Q: The target is a type II toxin-antitoxin system VapC family toxin from Leptospira.

Target sequence: MIKTIIDTGPIVAFFDESDNYCLQVRSFLKNFKGRLFTSLAVVTEVSYLLSDNKRIQKAFIEWINNNAISILNQDNEHFTSILYFMDKYSDRPMDFADASLMTLSDVYEINNIFTLDSDFRFYKSKKGKSLKIINENMIKD

Starting minibinder: MSEAERILEEMLRLIGEEGIEQANYLVAIFYLSPDASDEEADELASAYRAAVNDGDPEAESRLRRLLRRLRRRR

A: Every structure and binding outcome discussed here is a computational prediction, not a measurement.

Q: Does S33Q weaken or strengthen predicted binding?

A: Neither; it's steady. Serine and glutamine at this binder loop position both only graze the target's R55, so the longer side chain seems to add little. Polar contacts shift elsewhere, and the starting design stays.

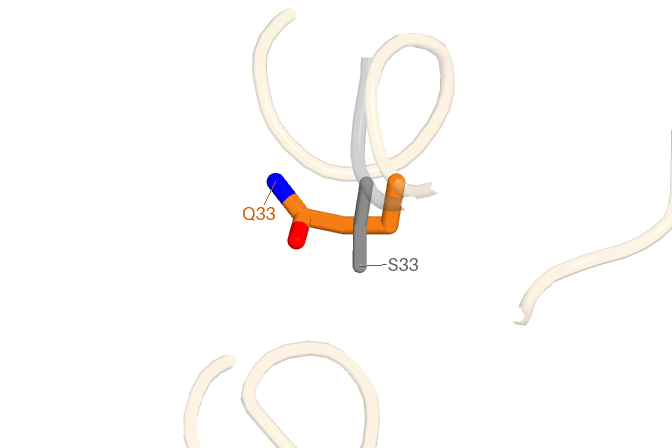
S33Q, with no target residue near enough to draw; close-ups show old side chains in gray, new ones in orange and target residues in blue. Each close-up shows one of several predicted models, with close polar atoms joined by dashes; the discussion ignores those that don't recur across predictions.

Q: If A41S and Y48D were made in helix 3, would binding suffer?

A: Yes, it is predicted to suffer. The binder's A41 skims the target's R55, and Y48 rests against the target's N66. The mutant has no reliable placement. Trading a broad ring for a small charged group may cost packing, but the two effects can't be separated.

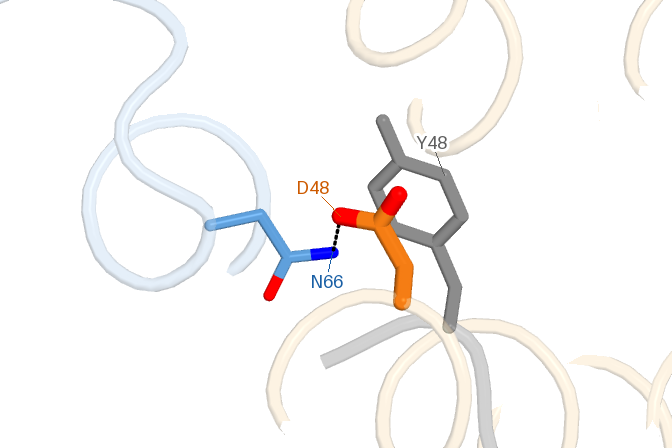
Y48D beside the target's N66.

Q: Would the L32F mutant bind more weakly than the best design so far, or more strongly?

A: Far more weakly, the predictions suggest. L32, in binder helix 2, nestles against the target's F15 and I56. No convincing complex emerges with phenylalanine, whose rigid ring may not fit this hydrophobic patch.

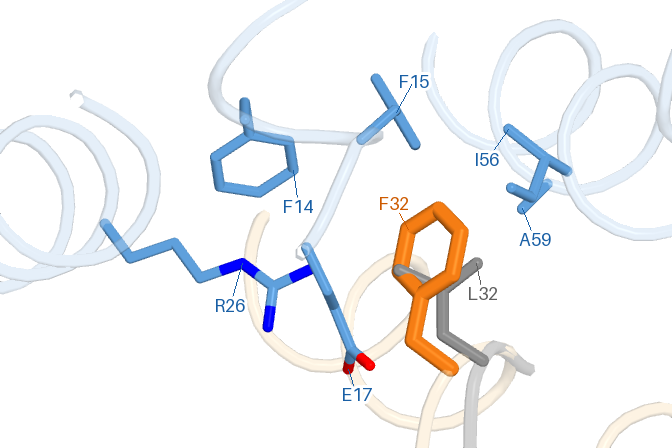
L32F with the target's F14, F15 and I56.

Q: Is E10R an improvement or a regression?

A: A predicted regression. E10, in binder helix 1, forms a salt bridge with the target's K30. The mutant's position is uncertain, but reversing the charge plausibly turns attraction into repulsion.

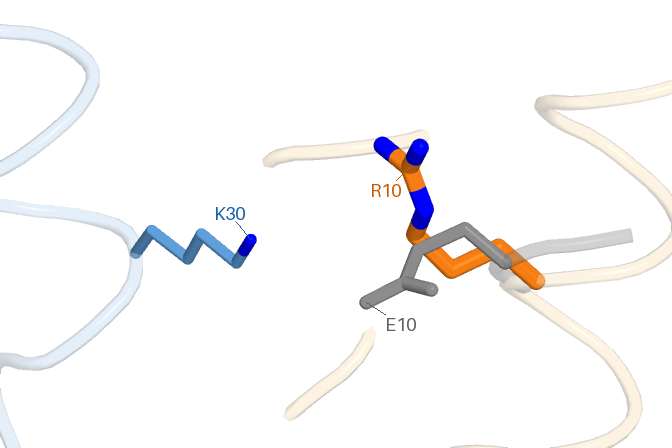
E10R beside the target's K30.

Q: Do L32V and R49K together weaken or strengthen binding?

A: They weaken it in the predictions, leaving no dependable arrangement. Valine may be too short to cover the target's F15 and I56 as leucine does. Lysine keeps the charge with which R49, in binder helix 3, pairs with the target's E62, though this mutant alone can't assign blame.

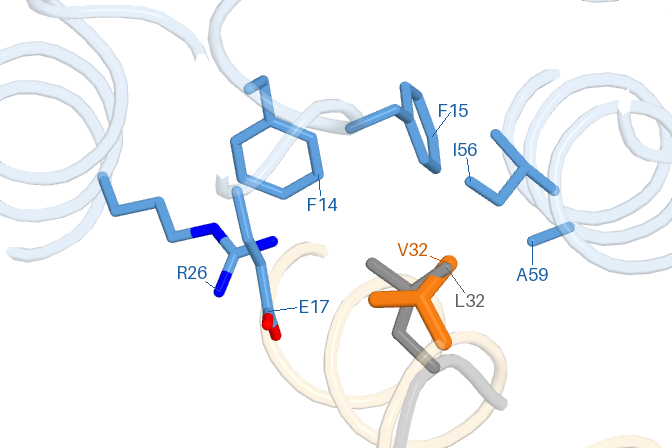
L32V with the target's F14, F15 and I56.

Q: Would binding suffer with N24I and D42T?

A: No, it is expected to hold steady. In binder helix 2, N24 hydrogen-bonds to the backbone of the target's N66; isoleucine instead lies against the target's W63, N66 and A68. In helix 3, threonine gives up D42's salt bridge to the target's K58. Gains and losses may cancel, and neither mutation is kept.

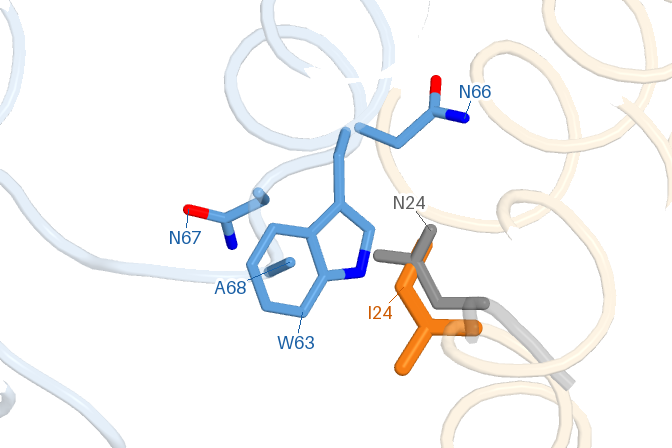
N24I with the target's W63, N66 and A68.

Q: Would a mutant with Y25V and A28G in helix 2 bind more weakly or more strongly?

A: More weakly, most likely, with no clear binding mode predicted. The binder's Y25 leans on the target's F14 and K30, while A28 tucks against the target's F14, F15 and W63. Both mutations remove packing surface, and glycine can loosen a helix, so either could be responsible.

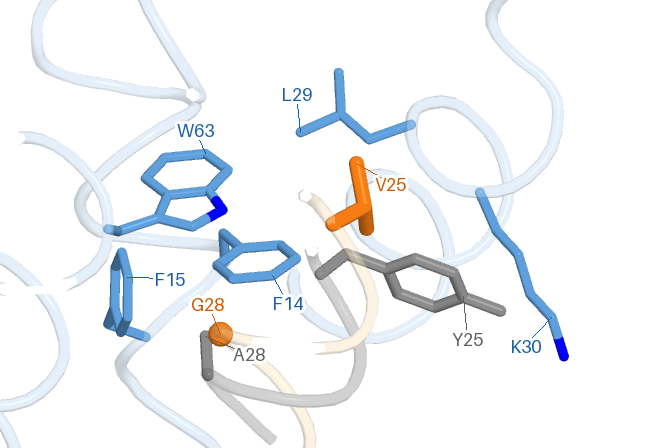
Y25V and A28G with the target's F14, F15, K30 and W63.

Q: Is A28D an improvement or a regression?

A: A large predicted regression, without a trustworthy complex. Aspartate would put a charge where alanine's methyl group meets the target's aromatic F14, F15 and W63, and burying it there is probably costly.

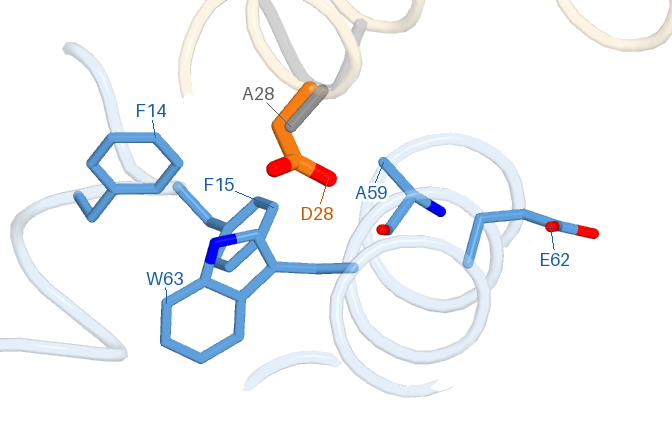
A28D with the target's F14, F15 and W63.

Q: Do I29L and Y31L in helix 2 weaken or strengthen binding?

A: Neither; computed binding is about the same. Leucine at binder position 29 keeps isoleucine's contacts with the target's F14 and R26. At 31, leucine loses the target's K58 but still touches A59 and E62 and keeps the backbone hydrogen bond to R55. The ring seems dispensable here, but the pair isn't adopted.

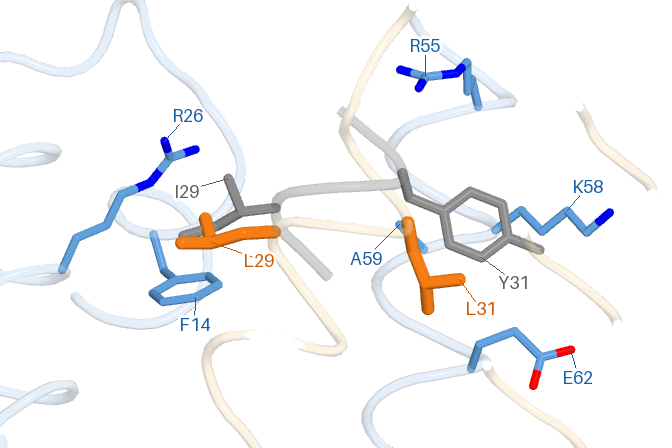
Y31L and I29L with the target's F14, R26, R55, K58, A59 and E62.

Q: If R49K were made alone, would binding suffer?

A: No, it is predicted to hold, and the starting design stays. The salt bridge to the target's E62 gives way to a hydrogen bond and packing with the target's N65. This points to L32V as the likelier cause of that earlier pair's decline.

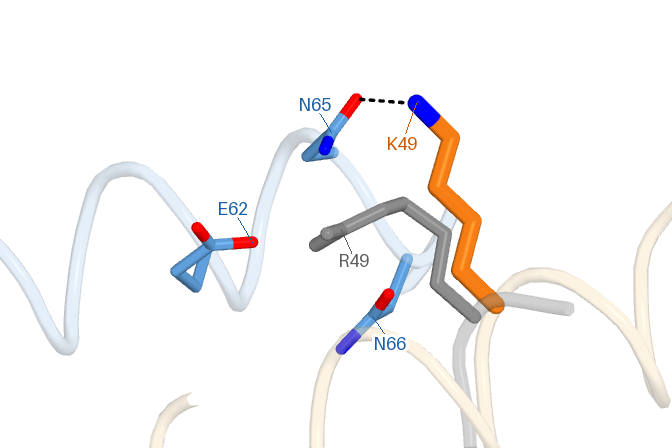
R49K with the target's E62, N65 and N66.

Q: Would the A36V mutant bind more weakly or more strongly?

A: Probably neither; the predictions are roughly equal, so it isn't kept. This binder loop residue hydrogen-bonds to the target's R55 through its backbone, which valine does just as alanine does.

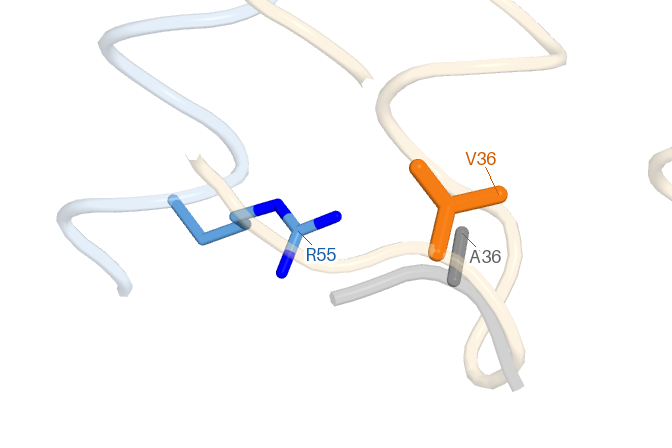
A36V beside the target's R55.

Q: Is I29L with L32I an improvement or a regression?

A: A predicted improvement, and it becomes the best design so far. Binder position 29 still meets the target's F14 and R26, and position 32 the target's F15 and I56. Unchanged partners don't explain the gain. Shifting the side chains' branch points may refine the fit, but neither mutation is tested alone.

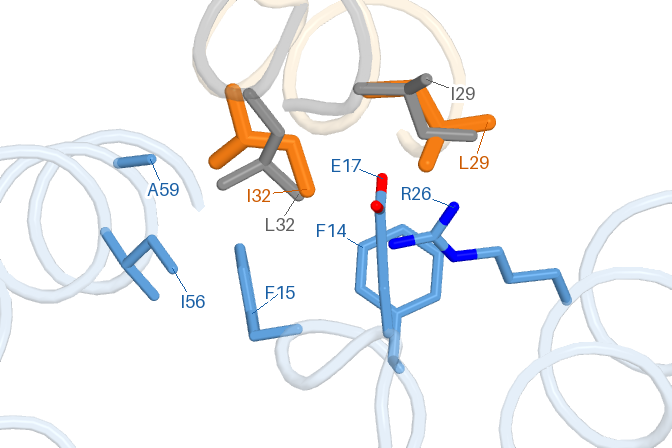
L32I and I29L with the target's F14, F15, R26 and I56.

Q: Does adding A45L weaken or strengthen binding?

A: It weakens predicted binding. In binder helix 3, alanine lightly brushes the target's E62 and N66, while leucine presses against E62. The binder's N53 loses its hydrogen bond to the target's N67, though others form elsewhere. The bulk may nudge the helix out of place.

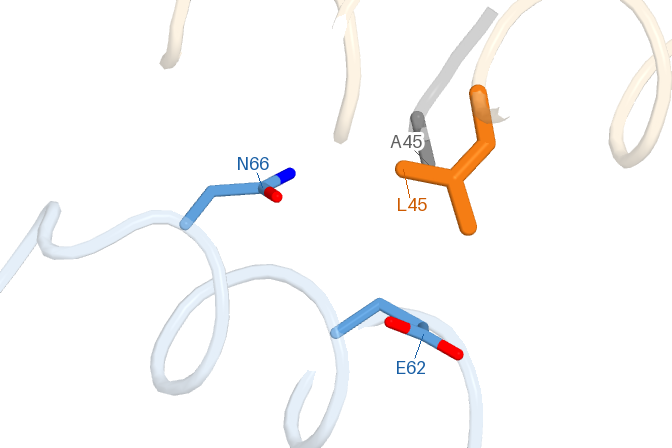
A45L with the target's E62 and N66.

Q: Would binding suffer with L29V and A45P?

A: Yes, severely, according to the predictions, which find no settled placement. Valine may fall short of the target's F14 and R26, which leucine reaches. Proline, near the target's E62 and N66, could distort binder helix 3. Their shares of the loss are unknown.

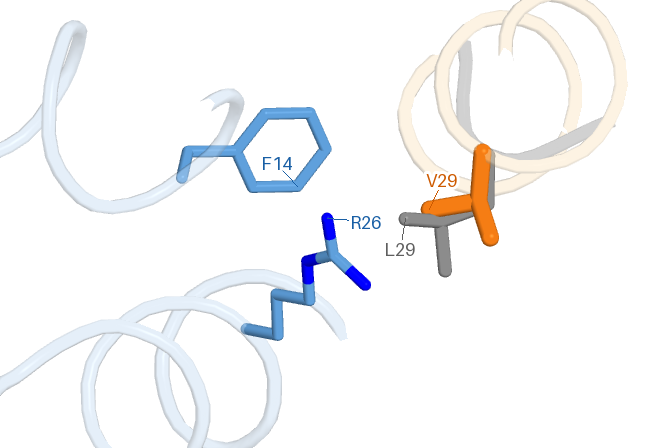
L29V with the target's F14 and R26.

Q: Would a mutant with V27M and S37Y bind more weakly or more strongly?

A: More weakly, the predictions say. In binder helix 2, V27 hardly reaches the target's N66, whereas methionine lies against both it and the target's W63. Loop position 37 only skims the target's R55 with either residue. These contacts don't explain the decline.

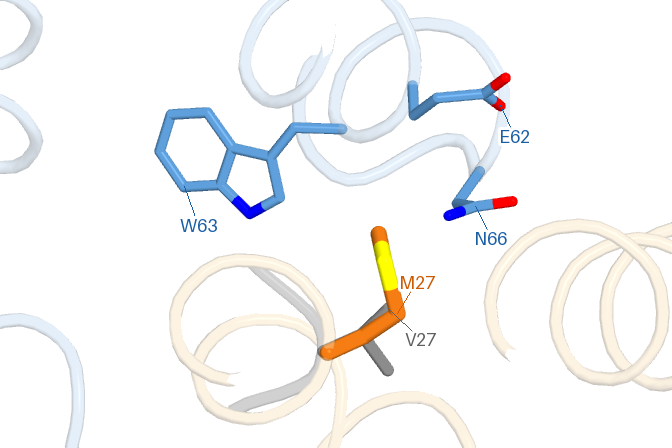
V27M with the target's E62, W63 and N66.

Q: Is N53R an improvement or a regression?

A: A predicted improvement, and it is carried forward. In binder helix 3, asparagine hydrogen-bonds to the target's N67; arginine instead reaches the backbone of the target's N65. Its length and hydrogen-bond donors plausibly suit this polar helix end. The binder's N24 also gains a hydrogen bond to the target's W63.

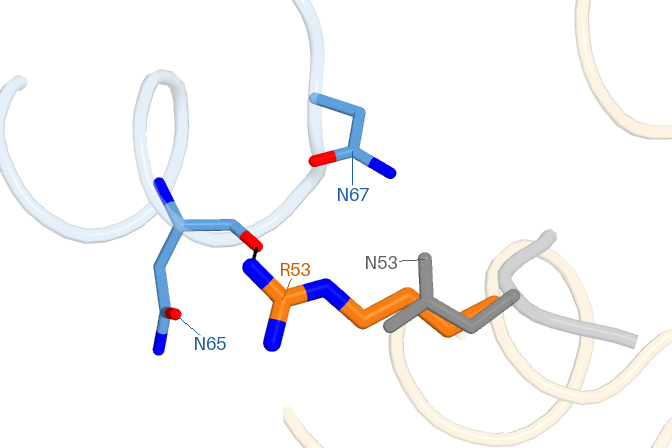
N53R with the target's N65 and N67.

Q: Do A41L and Y48M weaken or strengthen binding?

A: They strengthen predicted binding, and both are kept. Where alanine only grazes the target's R55, leucine lies along R55 and K58, whose long carbon stems offer nonpolar surface. Methionine preserves tyrosine's contact with the target's N66. Elsewhere, the binder's E10 and E21 gain salt bridges to the target's K30 and R35, while Y25 leaves the target's F14 and K30. Neither mutation can be credited alone.

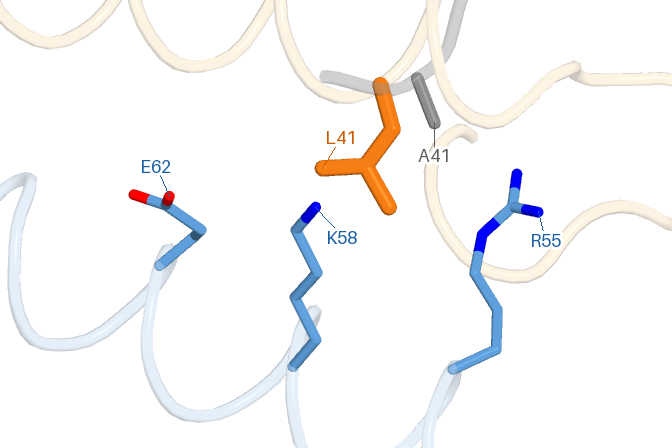
A41L with the target's R55, K58 and E62.

Q: If N24Q were made, would binding suffer?

A: Yes, the predicted loss is large. Glutamine keeps the hydrogen bond to the target's N66 backbone and the contact with A68, but position 24's backbone bond to the target's W63 disappears. The neighboring Y25 loses the target's F32, G34 and L36. The extra length may displace this stretch of helix, whereas the more compact isoleucine is tolerated in the earlier double mutant.

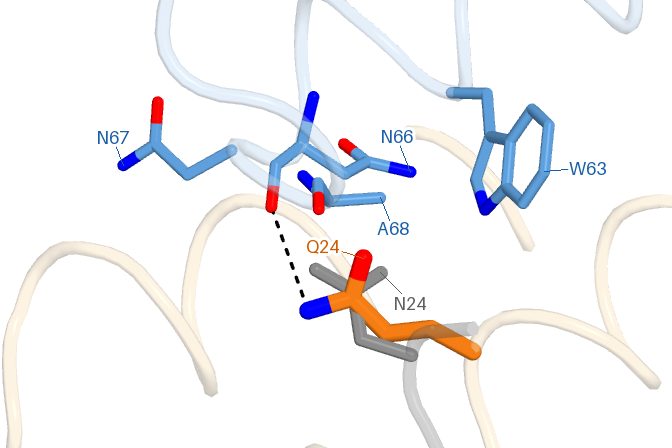
N24Q with the target's W63, N66 and A68.

Q: Would the I32M mutant bind more weakly or more strongly?

A: Far more weakly, by prediction. Methionine still touches the target's F15 and I56, but the binder's E21 loses its salt bridge to the target's R35, and Y25 shifts from the target's F32 to F14 and K30. The longer, unbranched side chain may seat the helix differently.

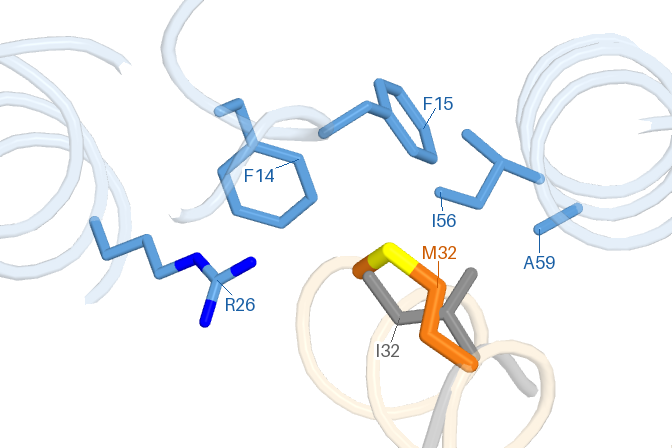
I32M with the target's F14, F15 and I56.

Q: Which design is best overall?

A: The one carrying I29L, L32I, A41L, Y48M and N53R. It is predicted to bind far better than the start, with a confidently modelled interface.

Final sequence: MSEAERILEEMLRLIGEEGIEQANYLVALFYISPDASDEELDELASAMRAAVRDGDPEAESRLRRLLRRLRRRR

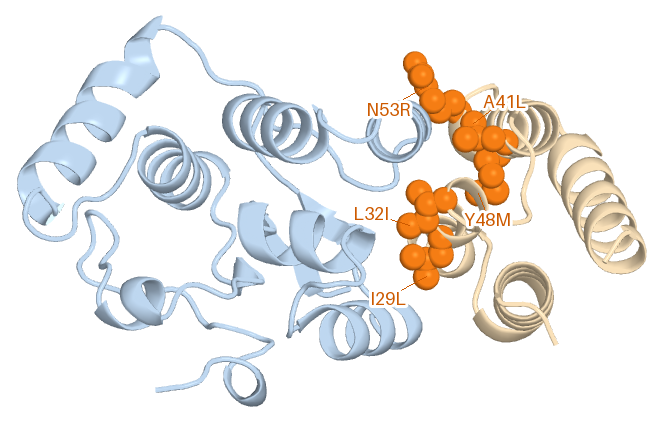
The final complex, with the target pale blue, the binder pale orange and side chains that differ from the start as orange spheres.

Q: What does this target want from a binder?

A: The predictions favor a closely fitted hydrophobic face on binder helix 2, against the target's F14, F15, I56 and W63. That means small, nonpolar alanine at 28, leucine or isoleucine at 29, and isoleucine or leucine at 32. Next to this face, N24 and Y25 supply hydrogen bonds and packing.

On helix 3, they favor leucine at 41 paired with methionine at 48, a small residue at 45, and arginine at 53 reaching the target's N65. Around the edge, the binder's acidic E10, E18, E21, D38 and D42 complement the target's K30, K33, R35, R55 and K58, while R49 meets the target's E62. Binder loop positions 33 and 36 tolerate the substitutions tried.

The predictions disfavor aspartate at 28, arginine at 10, glutamine at 24, leucine at 45, and phenylalanine, methionine or probably valine at 32. Helix-disrupting glycine and proline are also suspect, though each appears only alongside another mutation.